# Side-chain replacements in a nanobody against a bacterial RNA-binding protein

Target, an RNA-binding protein from the Bacteroidota/Chlorobiota group, or possibly one domain of it: MPKDFKSLQEVLGKEKAFEKVRTAAKEYEVLEKFSEIFPDLKKVADAVKIEKGVLFLKVENSVWKSELKFRQTTIIEKINKKFNEAIVKTIRFI

Starting nanobody (VHH): QVQLVESGGGLVQAGGSLRLSCAASGSISSSAIMGWYRQAPGKQRELVAAIAGPDFTNYADSVKGRFTLSRDNAKNTVYLQMNSLKPEDTAVYYCNVFDGDDYWGQGTQVTVSS

Predicted structure:
Amino acid sequence: MPKDFKSLQEVLGKEKAFEKVRTAAKEYEVLEKFSEIFPDLKKVADAVKIEKGVLFLKVENSVWKSELKFRQTTIIEKINKKFNEAIVKTIRFI
Amino acid sequence: QVQLVESGGGLVQAGGSLRLSCAASGSISSSAIMGWYRQAPGKQRELVAAIAGPDFTNYADSVKGRFTLSRDNAKNTVYLQMNSLKPEDTAVYYCNVFDGDDYWGQGTQVTVSS
């Protein structure tokens, strides 16, 4: 590419209007890879969306809801460490 | 390596519409960002629109409301629907994919006559 072309990464990192697109891309990756990151939760919890740092987990039964609420901090830490960024701040169980 | 094939450019009268397509070959990660830049004569290349995941889009202010970016995930293809075209939209339009590295198309000319 010619020298006068800026990379998309450089443009997106410097333009506030497109920073939300970078954030959305990372959030979609967390959702798509949730079952890979937590194979033990594959049949008990679904990662539905992330909004303003809140990960929404759909959990079928109350026993698992209680268990996952107890593990909340560990779940958040594992996600953010894998992506080397504070993508998830809290979890909402639905 | 990702290869990009652009199509859909051309000459159109002001007020008209064009649809650009960009098909990406090869493996693209789920965190890839796809988008369109344009460069008019004598101007710097500017980012026009970008999409993350299946449908999270954002646009440059100059095209918001007139241009729509969409993605066909099954084909790794993005489309830029350009409506209400103005002479100021005349430029070479470049498809871009960011997936750890930048990949660029060769560009397609869009010319809007008054």

The site was largely helical. It ran from a hydrophobic stretch around target Leu8, Leu12, Phe18 and Val21, past Ala24 and Ala25, to Tyr28 and the acidic Glu29 and Glu32. The nanobody began with CDR3 and framework residues at the hydrophobic end, CDR2 across the middle and CDR1 reaching the glutamates. Numbering is sequential along each chain and follows no antibody scheme.

All structures and outcomes were computed, with each change judged from a predicted interface and nothing measured. Each variant was made from, and compared with, the best design so far, called the parent.

## Variant 1: serine 31 to aspartate

Binder Ser31, in CDR1, rested against target Glu29. Once aspartate was introduced, the predicted interaction weakened, and the starting design remained the parent. The variant could not be placed reliably on the target. A carboxylate so close to Glu29 and Glu32 was probably repelled.

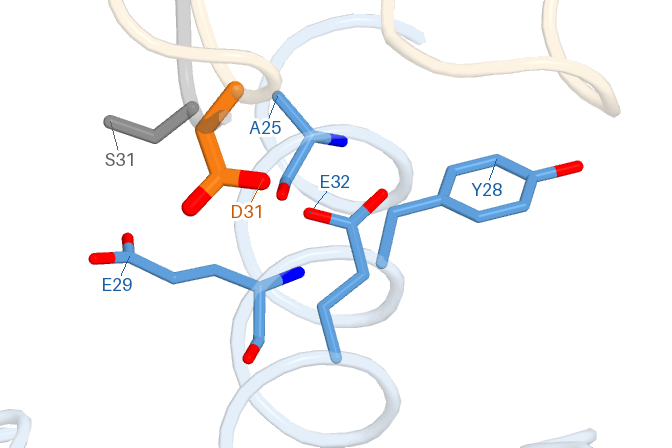
Serine 31 to aspartate, laid onto the parent's pose, with the old side chain in gray, the new one in orange and target Ala25, Tyr28, Glu29 and Glu32 in blue. In every panel, a dashed line is a polar contact in that particular model; the text goes by what most predictions agree on, which may be fewer bonds.

## Variant 2: aspartate 102 to tryptophan

In CDR3, Asp102 touched target Ser7 and hydrogen-bonded to the backbone of Leu8. Grafting tryptophan onto the parent improved its modelled grip, and this variant became the parent.

Trp102 lay against target Gln9, Leu12, Gly13 and Phe18. The nanobody shifted, bringing its framework Tyr37 and Trp104 onto target Leu12, while its Phe56 left target Lys20. The broad indole probably covered nonpolar surface that aspartate suited poorly, outweighing the lost hydrogen bond.

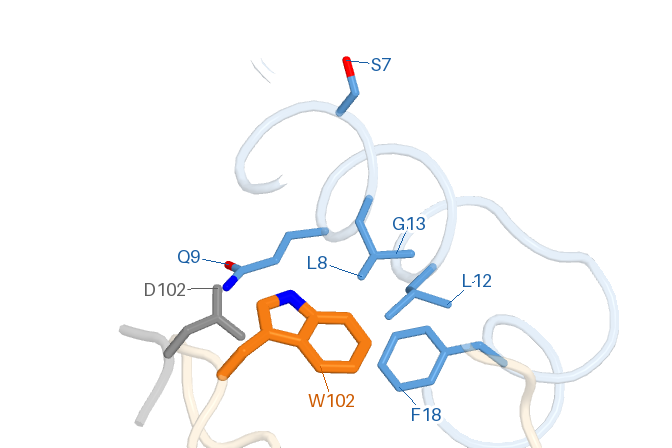
Aspartate 102 to tryptophan, with target Ser7, Leu8, Gln9, Leu12, Gly13 and Phe18.

## Variant 3: serine 30 to aspartate

Ser30 of CDR1 formed a hydrogen bond with target Glu32. With aspartate there, predicted binding came out far weaker than for the parent, which was kept. No dependable bound arrangement emerged. Serine can donate a hydrogen bond to glutamate, whereas ionized aspartate cannot, so an attraction probably turned into a repulsion.

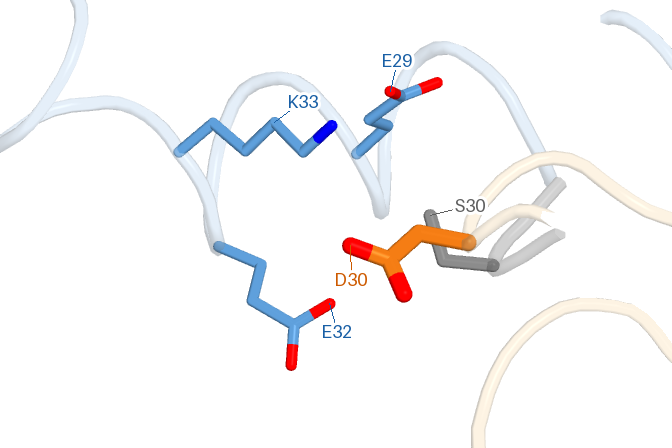
Serine 30 to aspartate, beside target Glu29, Glu32 and Lys33.

## Variant 4: glycine 53 to aspartate

Gly53 of CDR2 only grazed target Tyr28. Once aspartate took its place, the computed interaction weakened sharply, and the replacement was dropped. The modelled complex was too uncertain to show new contacts. There may have been no room for a charged side chain against the helix, or the loop may have needed a backbone shape that glycine adopts most easily.

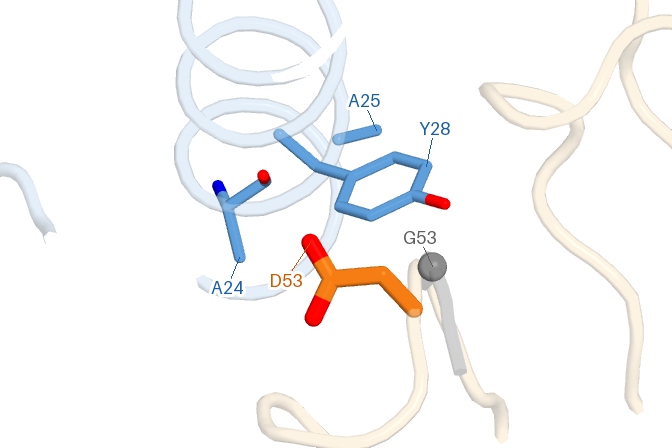
Glycine 53 to aspartate, laid onto the parent's pose near target Ala24, Ala25 and Tyr28.

## Variant 5: isoleucine 33 to tryptophan

Ile33 of CDR1 sat among target Phe18, Val21, Arg22 and Ala25. Putting tryptophan into the parent here greatly loosened its predicted grip, so isoleucine stayed. The variant had no trustworthy placement. Isoleucine seemingly filled this central space already, and a much larger ring may have pushed the surfaces apart.

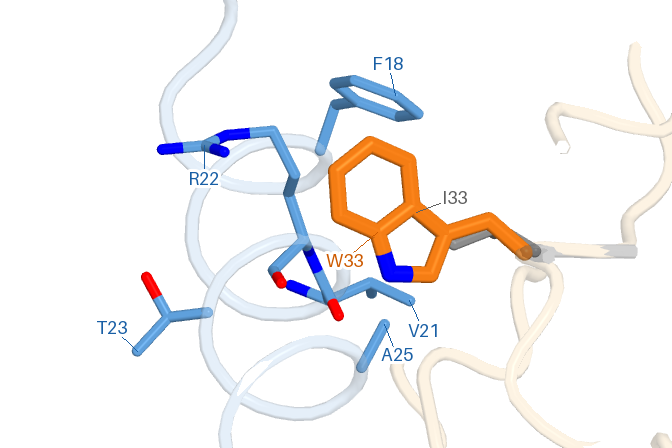
Isoleucine 33 to tryptophan, laid onto the parent's pose among target Phe18, Val21, Arg22 and Ala25.

## Variant 6: serine 30 to asparagine and phenylalanine 98 to glycine

Binder Ser30 hydrogen-bonded to target Glu32, while Phe98 of CDR3 leaned on target Phe18. With both replacements, modelled binding came out much weaker than for the parent, and neither was retained.

The nanobody's position became uncertain. Removing an aromatic ring from the hydrophobic part of the interface was a plausible cause, but asparagine's share could not be separated out.

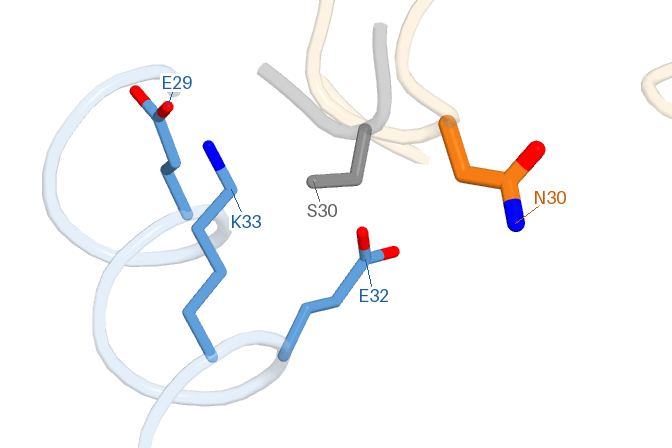
Serine 30 to asparagine, with target Glu29, Glu32 and Lys33.

## Variant 7: isoleucine 51 to glycine and tryptophan 102 to tyrosine

Ile51 of CDR2 just brushed target Val21, and binder Trp102 covered target Gln9, Leu12, Gly13 and Phe18. Once glycine and tyrosine were introduced, the predicted interaction weakened greatly, and the parent stood.

No reliable contacts could be read. Glycine may have removed internal support for CDR2, and tyrosine offers less nonpolar surface than tryptophan. Either or both could have been responsible.

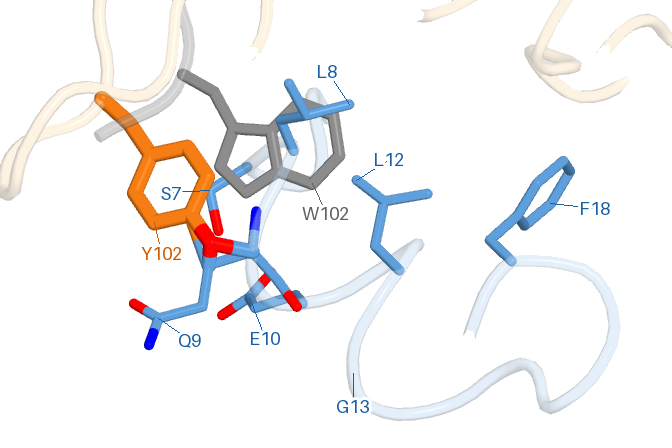
Tryptophan 102 to tyrosine, with target residues including Gln9, Leu12, Gly13 and Phe18.

## Variant 8: alanine 52 to isoleucine and proline 54 to phenylalanine

In CDR2, Ala52 fitted against target Val21, Ala24 and Ala25, and Pro54 met target Tyr28. Grafting the pair onto the parent severely loosened its computed grip, and both were discarded.

The complex was not convincingly defined. Both replacements added bulk where the loop ran close to the helix, suggesting crowding, though losing proline could also have relaxed the loop's shape.

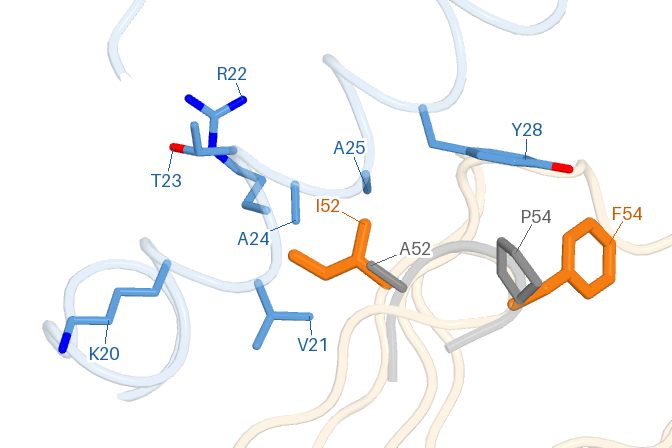
Alanine 52 to isoleucine and proline 54 to phenylalanine, laid onto the parent's pose by target Val21, Ala24, Ala25 and Tyr28.

## Variant 9: asparagine 58 to histidine and tryptophan 102 to isoleucine

Asn58 of CDR2 hydrogen-bonded to the backbone of target Ala17 and touched Val21. Binder Trp102 lay on target Gln9, Leu12, Gly13 and Phe18. With histidine and isoleucine, predicted binding came out weaker than for the parent, which was retained.

The bound geometry was unresolved. Isoleucine may have been too small to span the indole's patch, although this variant isolated neither replacement.

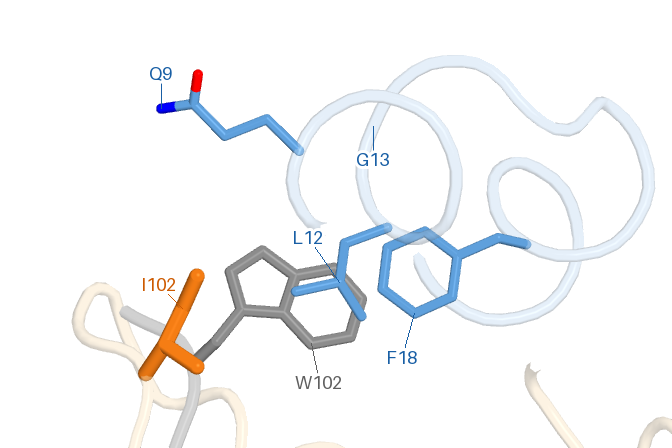
Tryptophan 102 to isoleucine, facing target Gln9, Leu12, Gly13 and Phe18.

## Variant 10: serine 30 to leucine and asparagine 58 to histidine

Binder Ser30 hydrogen-bonded to target Glu32, and binder Asn58 bonded to the backbone of target Ala17 while touching Val21. Once leucine and histidine were introduced, the modelled interaction strengthened, and both passed into the new parent.

Leu30 contacted target Tyr28, Glu29, Glu32 and Lys33, and His58 rested on target Ala17 and Val21. Elsewhere, binder Trp104 gained a hydrogen bond to target Gln9, and binder Leu47 lost touch with target Ala17. Packing apparently made up for the original hydrogen bonds, since a tyrosine ring and the carbon stems of charged side chains can accommodate leucine. Neither replacement could be credited alone.

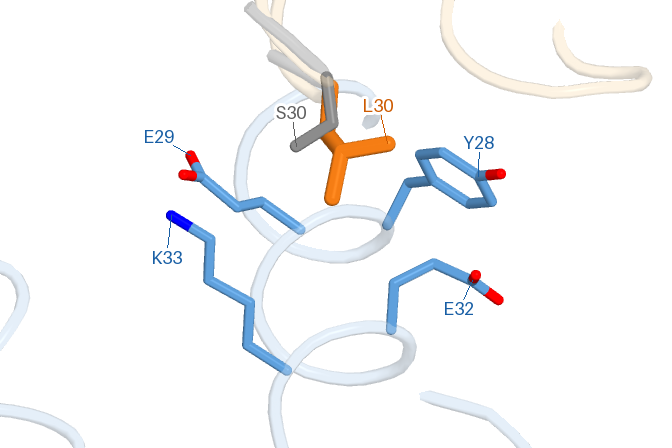
Serine 30 to leucine, with target Tyr28, Glu29, Glu32 and Lys33.

## Variant 11: isoleucine 33 to glutamate

Binder Ile33 was still surrounded by target Phe18, Val21, Arg22 and Ala25. Grafting glutamate onto the parent drastically loosened its predicted hold, and isoleucine was kept. No credible complex resulted. Although Arg22 offered a possible salt bridge, burying a carboxylate among otherwise nonpolar neighbours probably cost too much.

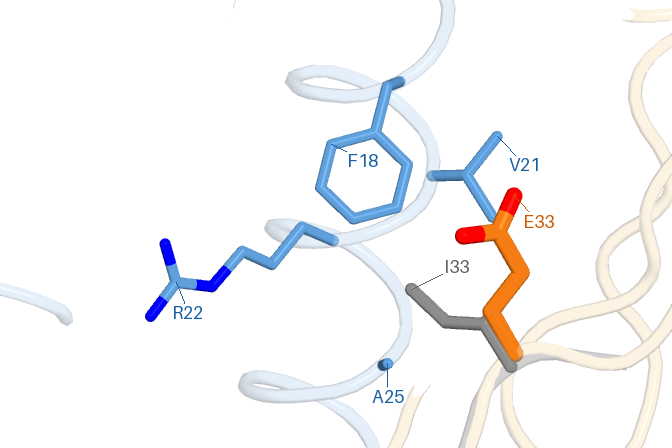
Isoleucine 33 to glutamate, laid onto the parent's pose among target Phe18, Val21, Arg22 and Ala25.

## Variant 12: serine 31 to glycine and proline 54 to alanine

In this parent, Ser31 touched target Ala25 and Glu29, hydrogen-bonding to the latter, and binder Pro54 met target Tyr28. With glycine and alanine, computed binding came out about equal to that of the parent, which stayed in place.

Gly31 only skimmed target Ala25 and Glu29, while Ala54 kept the Tyr28 contact. Binder Leu47 regained target Ala17, but binder Leu30 and Ala52 lost target Lys33 and Ala24, respectively. Unless opposing effects cancelled, neither the serine's hydrogen bond nor the proline ring seemed essential.

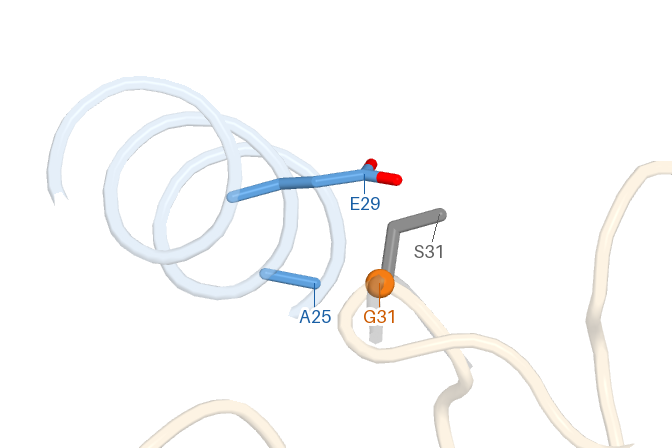
Serine 31 to glycine, next to target Ala25 and Glu29.

## Variant 13: serine 31 to phenylalanine

Binder Ser31 lay against target Ala25 and Glu29, with its hydrogen bond to the glutamate. Once phenylalanine was introduced, the predicted interaction strengthened, making this variant the parent.

Phe31 spread over target Tyr28, Glu29, Glu32 and Lys33. Binder Leu30 gave up its contact with Lys33, and binder Leu47 returned to target Ala17. The ring probably suited this patch because it could meet the tyrosine and the long side-chain stems without adding charge.

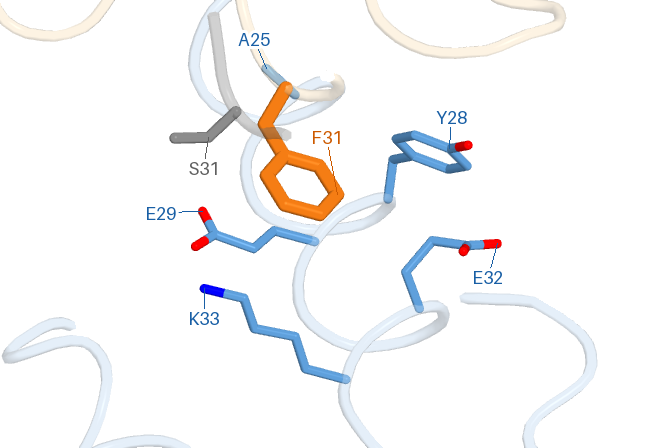
Serine 31 to phenylalanine, with target Ala25, Tyr28, Glu29, Glu32 and Lys33.

## Variant 14: glycine 53 to aspartate

With Leu30, Phe31 and His58 now present, binder Gly53 still made only glancing contact with target Tyr28. Grafting aspartate onto this parent greatly loosened its modelled grip, and glycine stayed. As in variant 4, no reliable placement was found. The repeated result suggested a local constraint of space, charge or backbone shape that packing elsewhere could not offset.

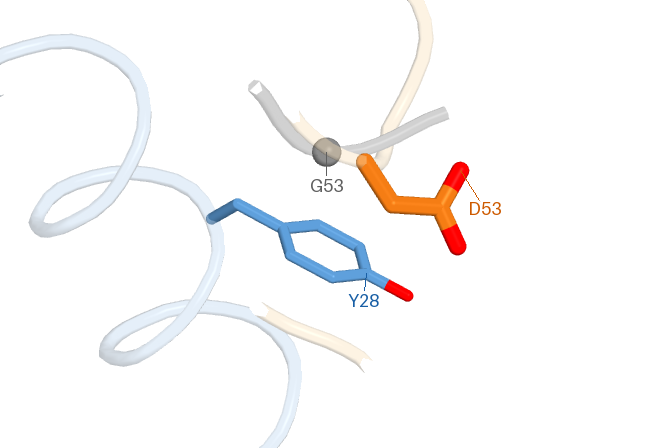
Glycine 53 to aspartate, laid onto the parent's pose beside target Tyr28.

## Variant 15: phenylalanine 31 to leucine

Binder Phe31 covered target Tyr28, Glu29, Glu32 and Lys33. With leucine, predicted binding came out far weaker than for the parent, so phenylalanine was retained.

Leu31 kept Tyr28 and Glu29 but did not reach Glu32 or Lys33, and binder Leu30 lost its own contact with target Tyr28. Hydrophobicity alone was apparently insufficient, and the ring's reach and flat shape probably mattered. These contacts did not fully explain the size of the loss, given that serine and glycine had been tolerated here.

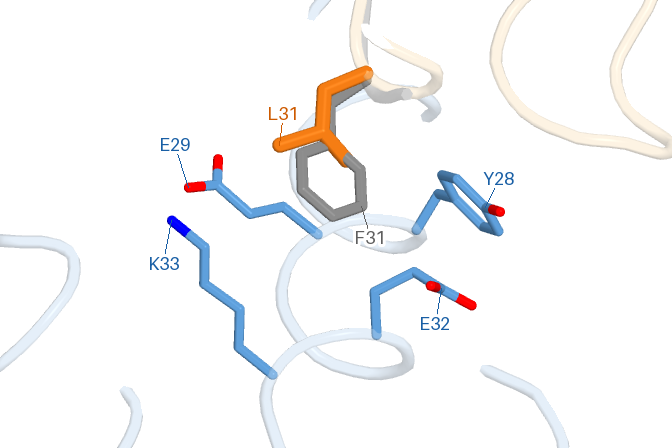
Phenylalanine 31 to leucine, with target Tyr28, Glu29, Glu32 and Lys33.

## Variant 16: tryptophan 102 to glutamate

Binder Trp102 rested on target Gln9, Leu12, Gly13 and Phe18. Once glutamate was introduced, the computed interaction weakened severely, and the parent was kept. The variant could not be positioned with confidence. Like the original aspartate, glutamate probably matched this largely nonpolar surface poorly.

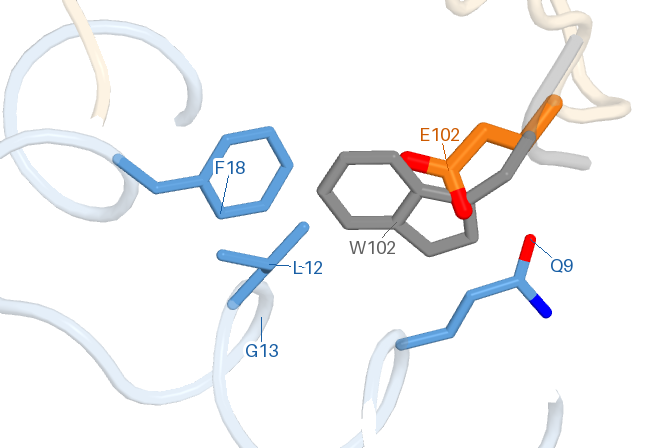
Tryptophan 102 to glutamate, laid onto the parent's pose by target Gln9, Leu12, Gly13 and Phe18.

## The resulting design

The best design was variant 13, predicted to bind far better than the starting nanobody and modelled with a confident interface. It carried serine 30 to leucine, serine 31 to phenylalanine, asparagine 58 to histidine and aspartate 102 to tryptophan.

Final sequence: QVQLVESGGGLVQAGGSLRLSCAASGSISLFAIMGWYRQAPGKQRELVAAIAGPDFTHYADSVKGRFTLSRDNAKNTVYLQMNSLKPEDTAVYYCNVFDGDWYWGQGTQVTVSS

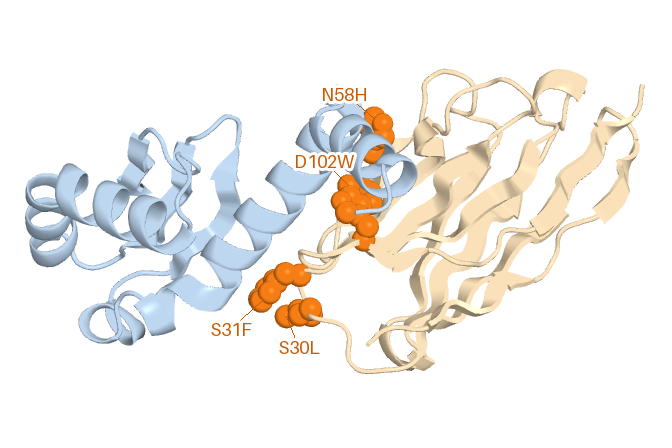
The whole final complex, with the target in pale blue, the binder in pale orange and the side chains that differ from the start as orange spheres.

## What this target wanted from a binder

The predictions favored an aromatic side chain at each end of the site: tryptophan at binder position 102, over target Leu12, Gly13 and Phe18, and phenylalanine at 31, across target Tyr28, Glu29, Glu32 and Lys33. Leucine at 30 and histidine at 58 were favored as a pair.

Between the ends, they favored keeping a medium-sized hydrophobic residue, isoleucine, at 33 and glycine at 53. Support for retaining binder Ile51, Ala52 and Phe98 was less direct, since each was changed only alongside another residue. Binder Tyr37, Arg45, Leu47, Ala50, Phe56 and Trp104 also lined the interface but were never varied.

The predictions argued against acidic side chains at binder positions 30, 31, 33, 53 and 102, against tryptophan at 33, and against trading the ring at 31 for leucine. Enlarging positions 52 and 54 together was also disfavored.